The binder covers a largely nonpolar patch on a Nif11 domain-containing protein from Chroococcales. The patch consists of a helix rich in small side chains and the glycine-containing loop that follows it, with a tyrosine to one side and charged residues at the rim. All structures and binding effects described here are computed predictions, and none has been measured.

Target sequence: MDNTTQLTPEEIQHYRQQFKDYPEALDALDLIAETDGDLIKSAGLLAMETGVKIPTRAGEEDNILDKLAKKCRSIVCDDDFINDLMKDLLTVAVATLAAGGQIPISVATSVVIYLAKKGIKQWCQFNA

Starting minibinder, 63 residues: NMSEEERRKMRSIAERAEQRMEFLKPLLAAMDPDGDPAYQKLARIFRNLRDAWRYVNRILAAQ

On the binder's first helix, Glu5 and Lys9 form salt bridges with target Lys87 and Asp84, while Glu6, Met10, Ile13 and Arg20 follow the target from Leu89 to Ala99. The second helix runs from target Gly101 toward Tyr22 and Glu24. Each candidate is compared with its parent, the best design so far, and its swaps carry forward only if it becomes the new parent.

Swapping Ile13 to Ser and Arg20 to Gln gives a poorer predicted binder. Ile13 rests against target Ala95 and Thr96, whereas serine keeps the Ala95 contact and hydrogen bonds to Thr96. Gln20 preserves arginine's bond to the target Ala99 backbone. Reduced nonpolar packing is a plausible cause, especially as binder Met10 also loses target Thr91 and binder Ala52 loses Ala99.

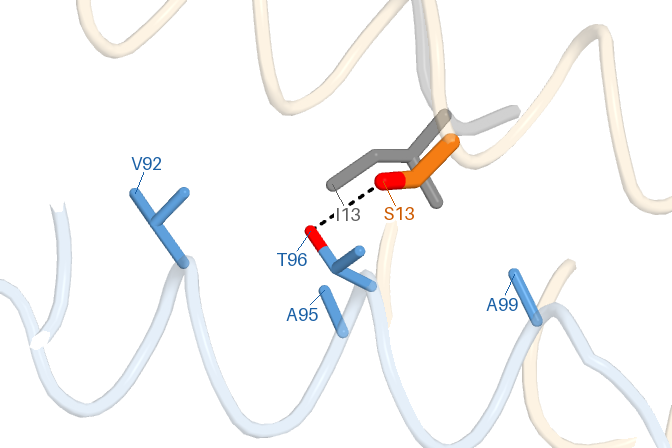
Ile13 to Ser, with the old side chain gray, the new one orange, and target Val92, Ala95, Thr96 and Ala99 blue. Dashes in these pictures mark polar contacts in a single prediction; the discussion ignores those that don't recur across predictions.

The candidate carrying Arg20 to Phe and Ile59 to Asn scores far below the parent. It cannot be placed reliably on the target, so its contacts are unknown. Phenylalanine lacks a side-chain donor for the target Ala99 backbone, and asparagine may be too polar to replace isoleucine against target Tyr22.

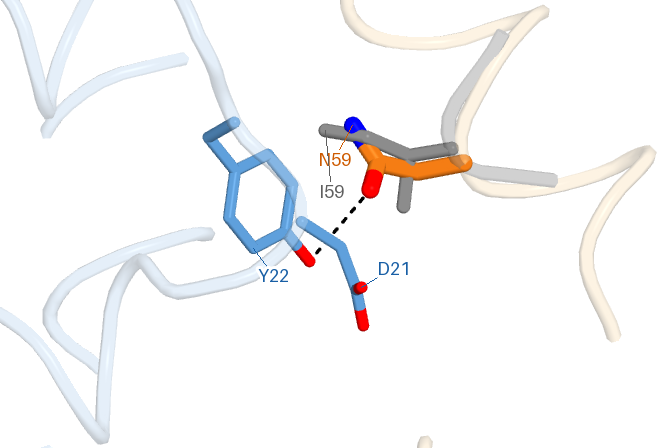
Ile59 to Asn beside target Asp21 and Tyr22.

Together, Lys9 to Trp and Ile13 to Gln are predicted to weaken binding greatly. The modelled arrangement is too uncertain to interpret. The swaps remove the charge that pairs with target Asp84 and put an amide where isoleucine meets target Ala95 and Thr96, and either change could be costly.

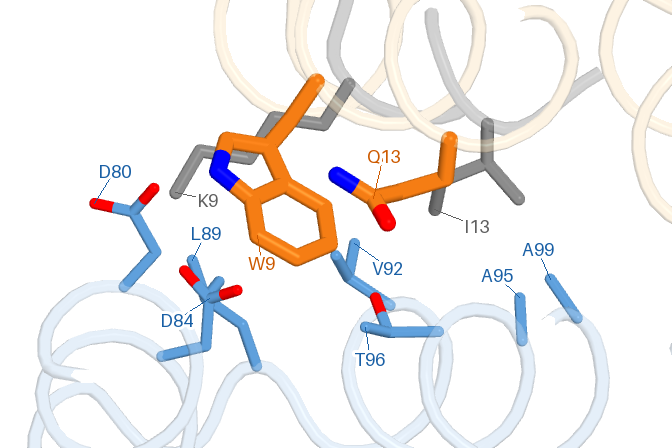
Lys9 to Trp and Ile13 to Gln, with target Asp84, Val92, Ala95 and Thr96 among the residues shown.

Changing Arg20 to Thr and Ala52 to Leu is expected to reduce affinity. Again, no dependable binding geometry emerges. Threonine may be too short to reach the target Ala99 backbone, and leucine may crowd the spot where the parent's alanine meets target Ala98 and Ala99.

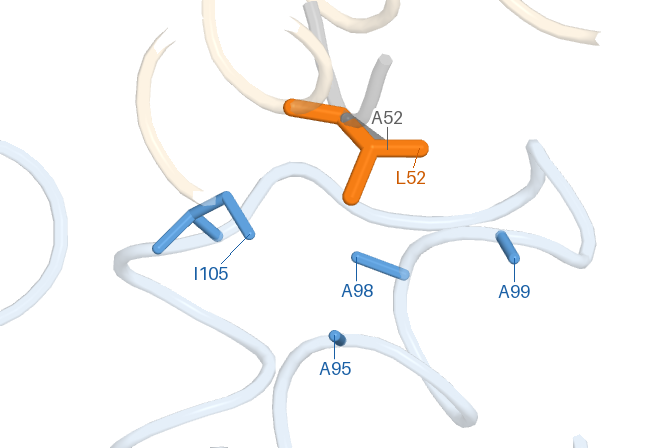
Ala52 to Leu near target Ala95, Ala98, Ala99 and Ile105.

With Asn1 to Ser and Met10 to Leu, the candidate scores above the parent and replaces it. Position 1 makes no lasting target contact in either form. Methionine touches target Thr91, Val92 and Ala95, while leucine here touches only Val92, and binder Tyr55 gains target Val94. The more compact leucine may let the helices settle better, although the two swaps are not tested separately.

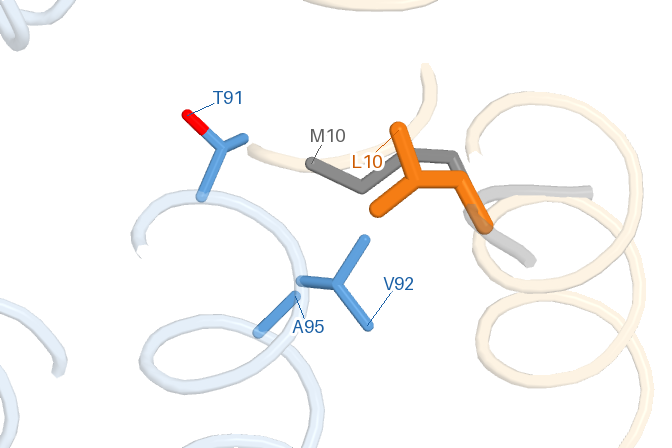
Met10 to Leu alongside target Thr91, Val92 and Ala95.

Lys41 to Glu combined with Ile45 to Met is expected to enhance affinity, and both swaps carry forward. Neither residue at position 41 steadily engages the target, and methionine lies against target Gly101 as isoleucine does. Elsewhere, binder Arg44 comes near the like-charged target Lys53, and binder Arg20 loses a hydrogen bond that the parent makes to the target Gly100 backbone. These contacts do not explain the gain.

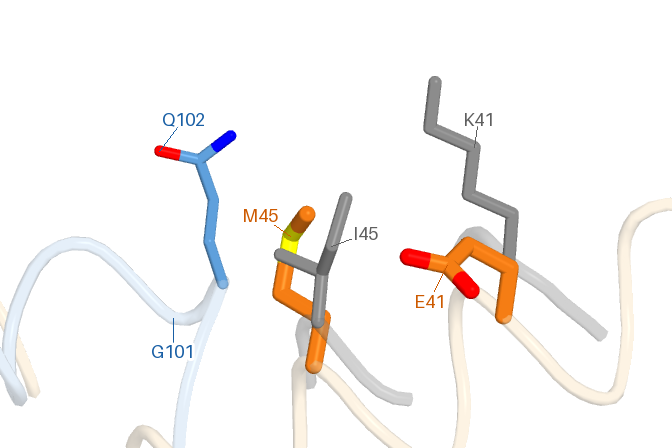
Ile45 to Met and Lys41 to Glu, shown with target Gly101 and Gln102.

Swapping Lys9 to Asn and Leu10 to Tyr yields a much poorer predicted binder. Asn9 only grazes target Asp84, giving up lysine's salt bridge and its contact with target Val92. Tyr10 keeps leucine's Val92 contact and adds hydrogen bonds to target Thr91 and the Val92 backbone, but binder Glu6 loses Val92. The added bonds apparently cannot offset the losses around them.

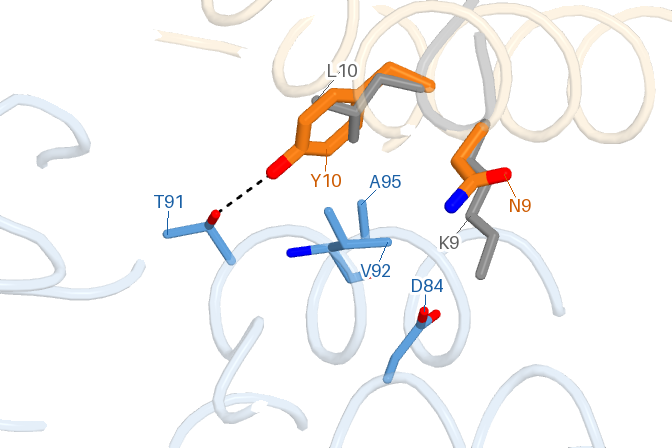
Leu10 to Tyr and Lys9 to Asn near target Asp84, Thr91, Val92 and Ala95.

The pairing of Glu6 to Asn with Leu10 to Ile scores below the parent. Glu6 lies across target Leu89 and Val92, while the shorter asparagine scarcely reaches Leu89. Ile10 retains the Val92 contact. Binder Glu5 loses its salt bridge to target Lys87, and binder Lys9 no longer packs against target Asp84 or Val92, suggesting that this end of the helix loosens.

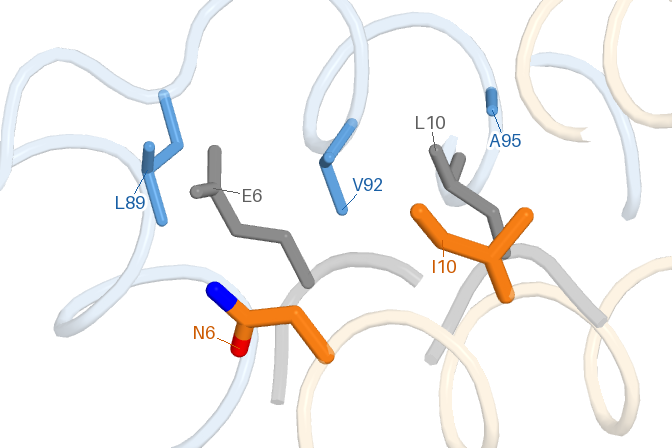
Leu10 to Ile and Glu6 to Asn opposite target Leu89, Val92 and Ala95.

When Leu10 to Ile comes with Ile59 to Val, binding is predicted to weaken sharply. Ile10 still meets target Val92. The parent's Ile59 spans target Tyr22 and Thr91, but valine reaches only Tyr22. That small change does not readily account for so large a drop. Both candidates with Ile10 fall behind, so branching next to the backbone may also fit poorly there.

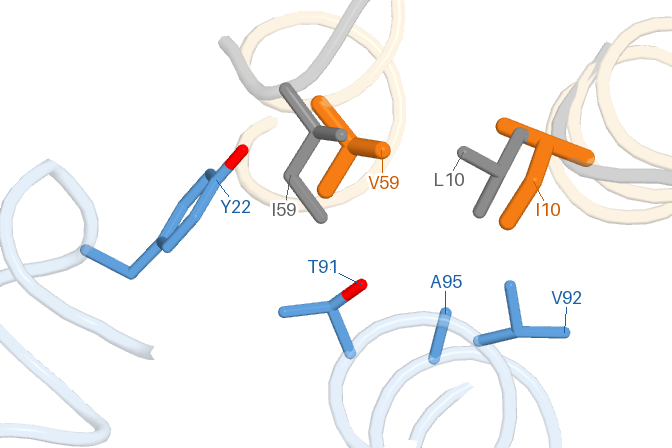
Leu10 to Ile and Ile59 to Val with target Tyr22, Thr91, Val92 and Ala95.

A candidate with Ala52 to Ile and Arg58 to Leu scores far below the parent. Ile52 keeps target Ala98 and Ala99 and adds Ile105, while Leu58 gives up a marginal contact with target Pro23. Binder Asn48 loses its hold on target Gly101, and binder Glu5 and Asp51 approach the like-charged target Asp84 and Glu24, respectively. Extra bulk at position 52 may shift the binder on the surface.

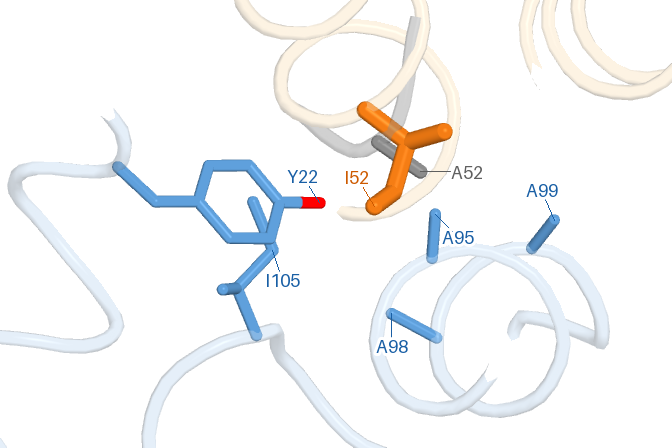
Ala52 to Ile amid target Tyr22, Ala95, Ala98, Ala99 and Ile105.

Lys9 to Arg and Met45 to Gln are jointly expected to reduce affinity. Arginine forms salt bridges with both target Asp80 and Asp84, but leaves Val92, which lysine covers. Gln45 only brushes target Gly101, where methionine sits closely. The lost packing may outweigh an extra salt bridge, which often contributes little when exposed to water.

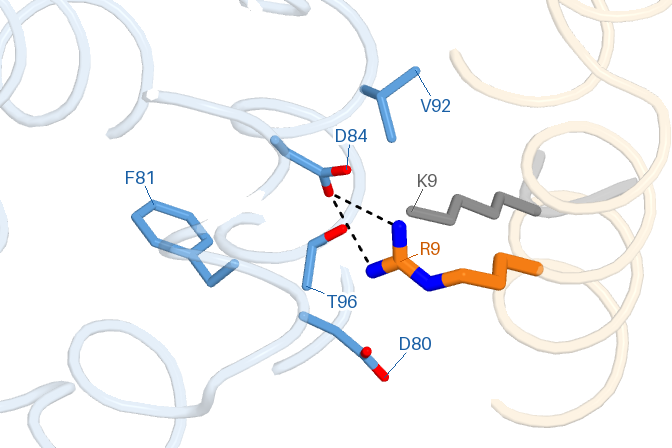
Lys9 to Arg near target Asp80, Phe81, Asp84, Val92 and Thr96.

Changing Asn48 to Leu and Ala52 to Glu makes a far poorer predicted binder. Leu48 touches target Pro104 but cannot make asparagine's hydrogen bond to the Gly101 backbone. Glu52 replaces a methyl group with a charged side chain against target Ala95, Ala98 and Ala99, probably at a cost in shedding water. Binder Met45 and Leu49 also lose target Gly101 and Ala99, respectively.

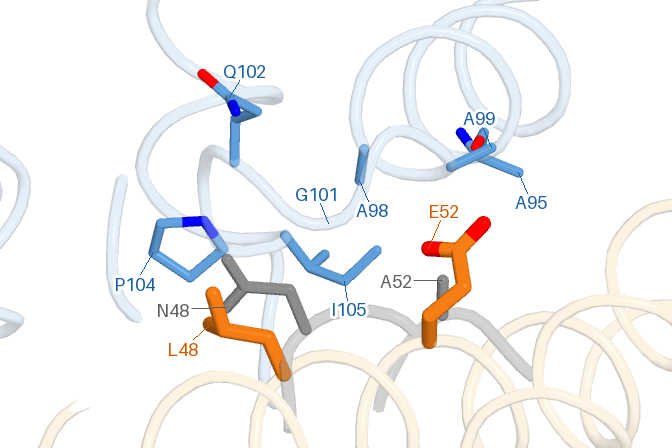
Asn48 to Leu and Ala52 to Glu, with target residues including Ala95, Ala98, Ala99, Gly101 and Pro104.

Introducing Ile13 to Phe with Ile59 to Tyr is predicted to weaken binding substantially. No trustworthy placement of this candidate is available. The parent's isoleucines lie against target Ala95 and Thr96 and against target Tyr22 and Thr91, and an aromatic ring may be too large for one or both sites.

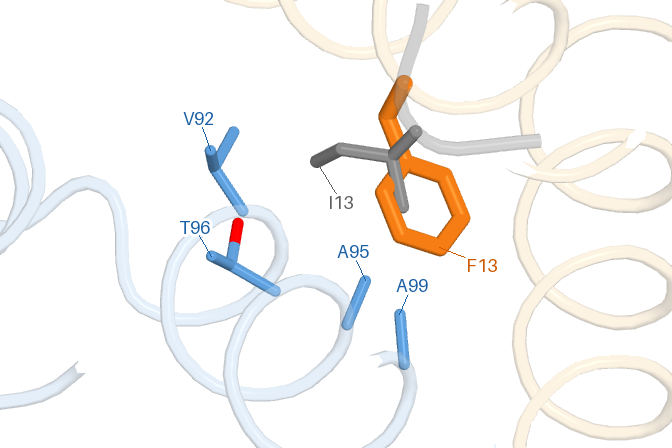
Ile13 to Phe beside target Val92, Ala95, Thr96 and Ala99.

The candidate bearing Leu49 to Val and Tyr55 to Val is a better predicted binder and becomes the parent. Leu49 rests on target Ala99 and Gly101, whereas valine only skims Ala98 through Gly101. Val55 keeps target Tyr22 and Ile105 while releasing Val94 and Ala95. Binder Lys9 gains target Leu89, and binder Arg44 is no longer close to target Lys53. Smaller side chains may allow a better overall fit despite making less contact themselves.

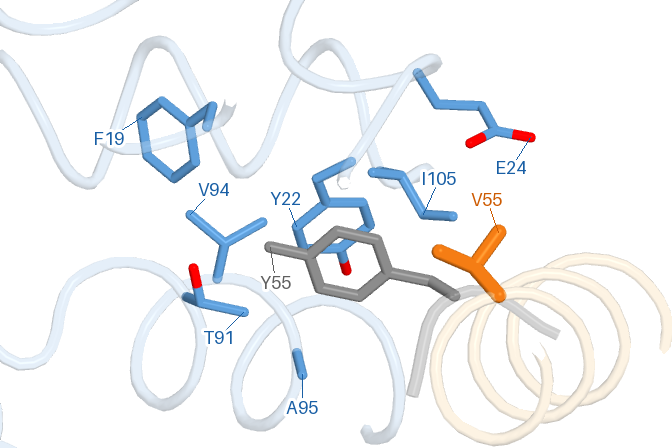
Tyr55 to Val, with target residues including Tyr22, Val94, Ala95 and Ile105.

Arg44 to Val plus Ala52 to Gly is expected to reduce affinity greatly. Position 44 loses only faint contacts with target Gly51 and Gly101. Gly52 lacks the methyl group that meets target Ala98 and Ala99, leaving it just within reach of Ala98 and Ile105, and binder Lys9 loses target Leu89. Glycine probably leaves a gap and may also destabilize the helix.

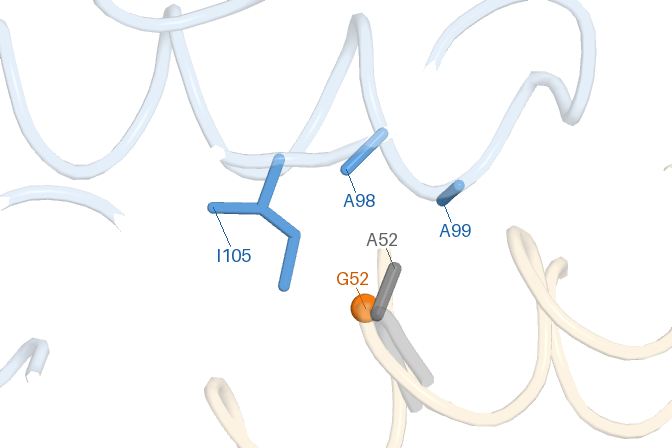
Ala52 to Gly facing target Ala98, Ala99 and Ile105.

With Arg20 to Asn and Asp51 to Gln, the design scores below the parent. Asn20 maintains the hydrogen bond to the target Ala99 backbone, and Gln51 sits against target Ile105, which aspartate hardly reaches. The contacts offer no clear reason for the decline.

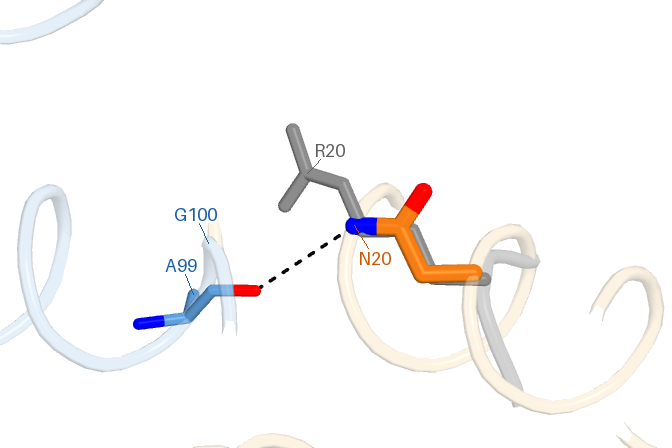
Arg20 to Asn next to target Ala99 and Gly100.

Swapping Lys9 to Glu and Arg58 to Lys is predicted to weaken binding severely. Glu9 still touches target Val92, but loses Leu89 and sets a negative charge beside Asp84 in place of a salt bridge. Lys58 loses only a glancing contact with target Pro23, so charge reversal is the likelier cause.

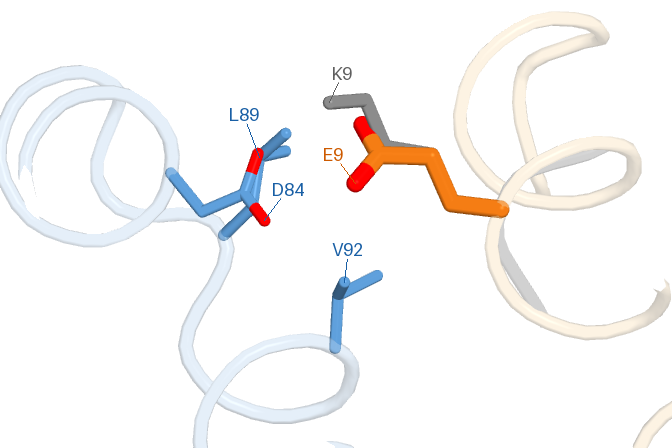
Lys9 to Glu with target Asp84, Leu89 and Val92.

The best design overall carries Asn1 to Ser, Met10 to Leu, Lys41 to Glu, Ile45 to Met, Leu49 to Val and Tyr55 to Val. It scores far above the starting design, and its interface is predicted with confidence.

Final sequence: SMSEEERRKLRSIAERAEQRMEFLKPLLAAMDPDGDPAYQELARMFRNVRDAWRVVNRILAAQ

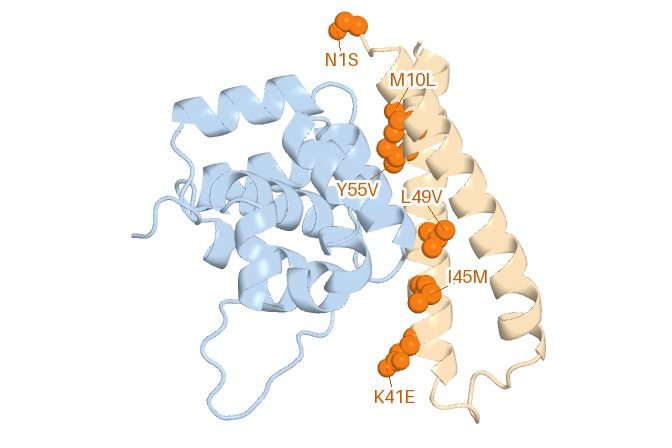
The final complex, with the target pale blue, the binder pale orange, and side chains that differ from the start as orange spheres.

Because every candidate carries two swaps, preferences at single positions remain inferences. On the binder's first helix, the predictions favor Glu5 opposite target Lys87, Glu6 across target Leu89 and Val92, and a lysine at position 9 that pairs with target Asp84 while covering those same nonpolar residues. Medium-sized aliphatic side chains, Leu10 and Ile13, suit the target helix from Thr91 to Thr96, and Arg20 donates a hydrogen bond to the target Ala99 backbone.

On the second helix, the predictions favor Met45 against target Gly101 and Asn48 bonded to that residue's backbone. Alanine suits position 52 against target Ala98 and Ala99, as every candidate with a larger or smaller residue there falls behind. Valines at positions 49 and 55 are favored as a pair, with Val55 meeting target Tyr22 and Ile105, and Ile59 also resting on Tyr22. The changes to avoid, on these predictions, are removing or reversing the charge at position 9, placing polar or aromatic residues at 13 and 59, and trading close nonpolar packing for extra hydrogen bonds or salt bridges.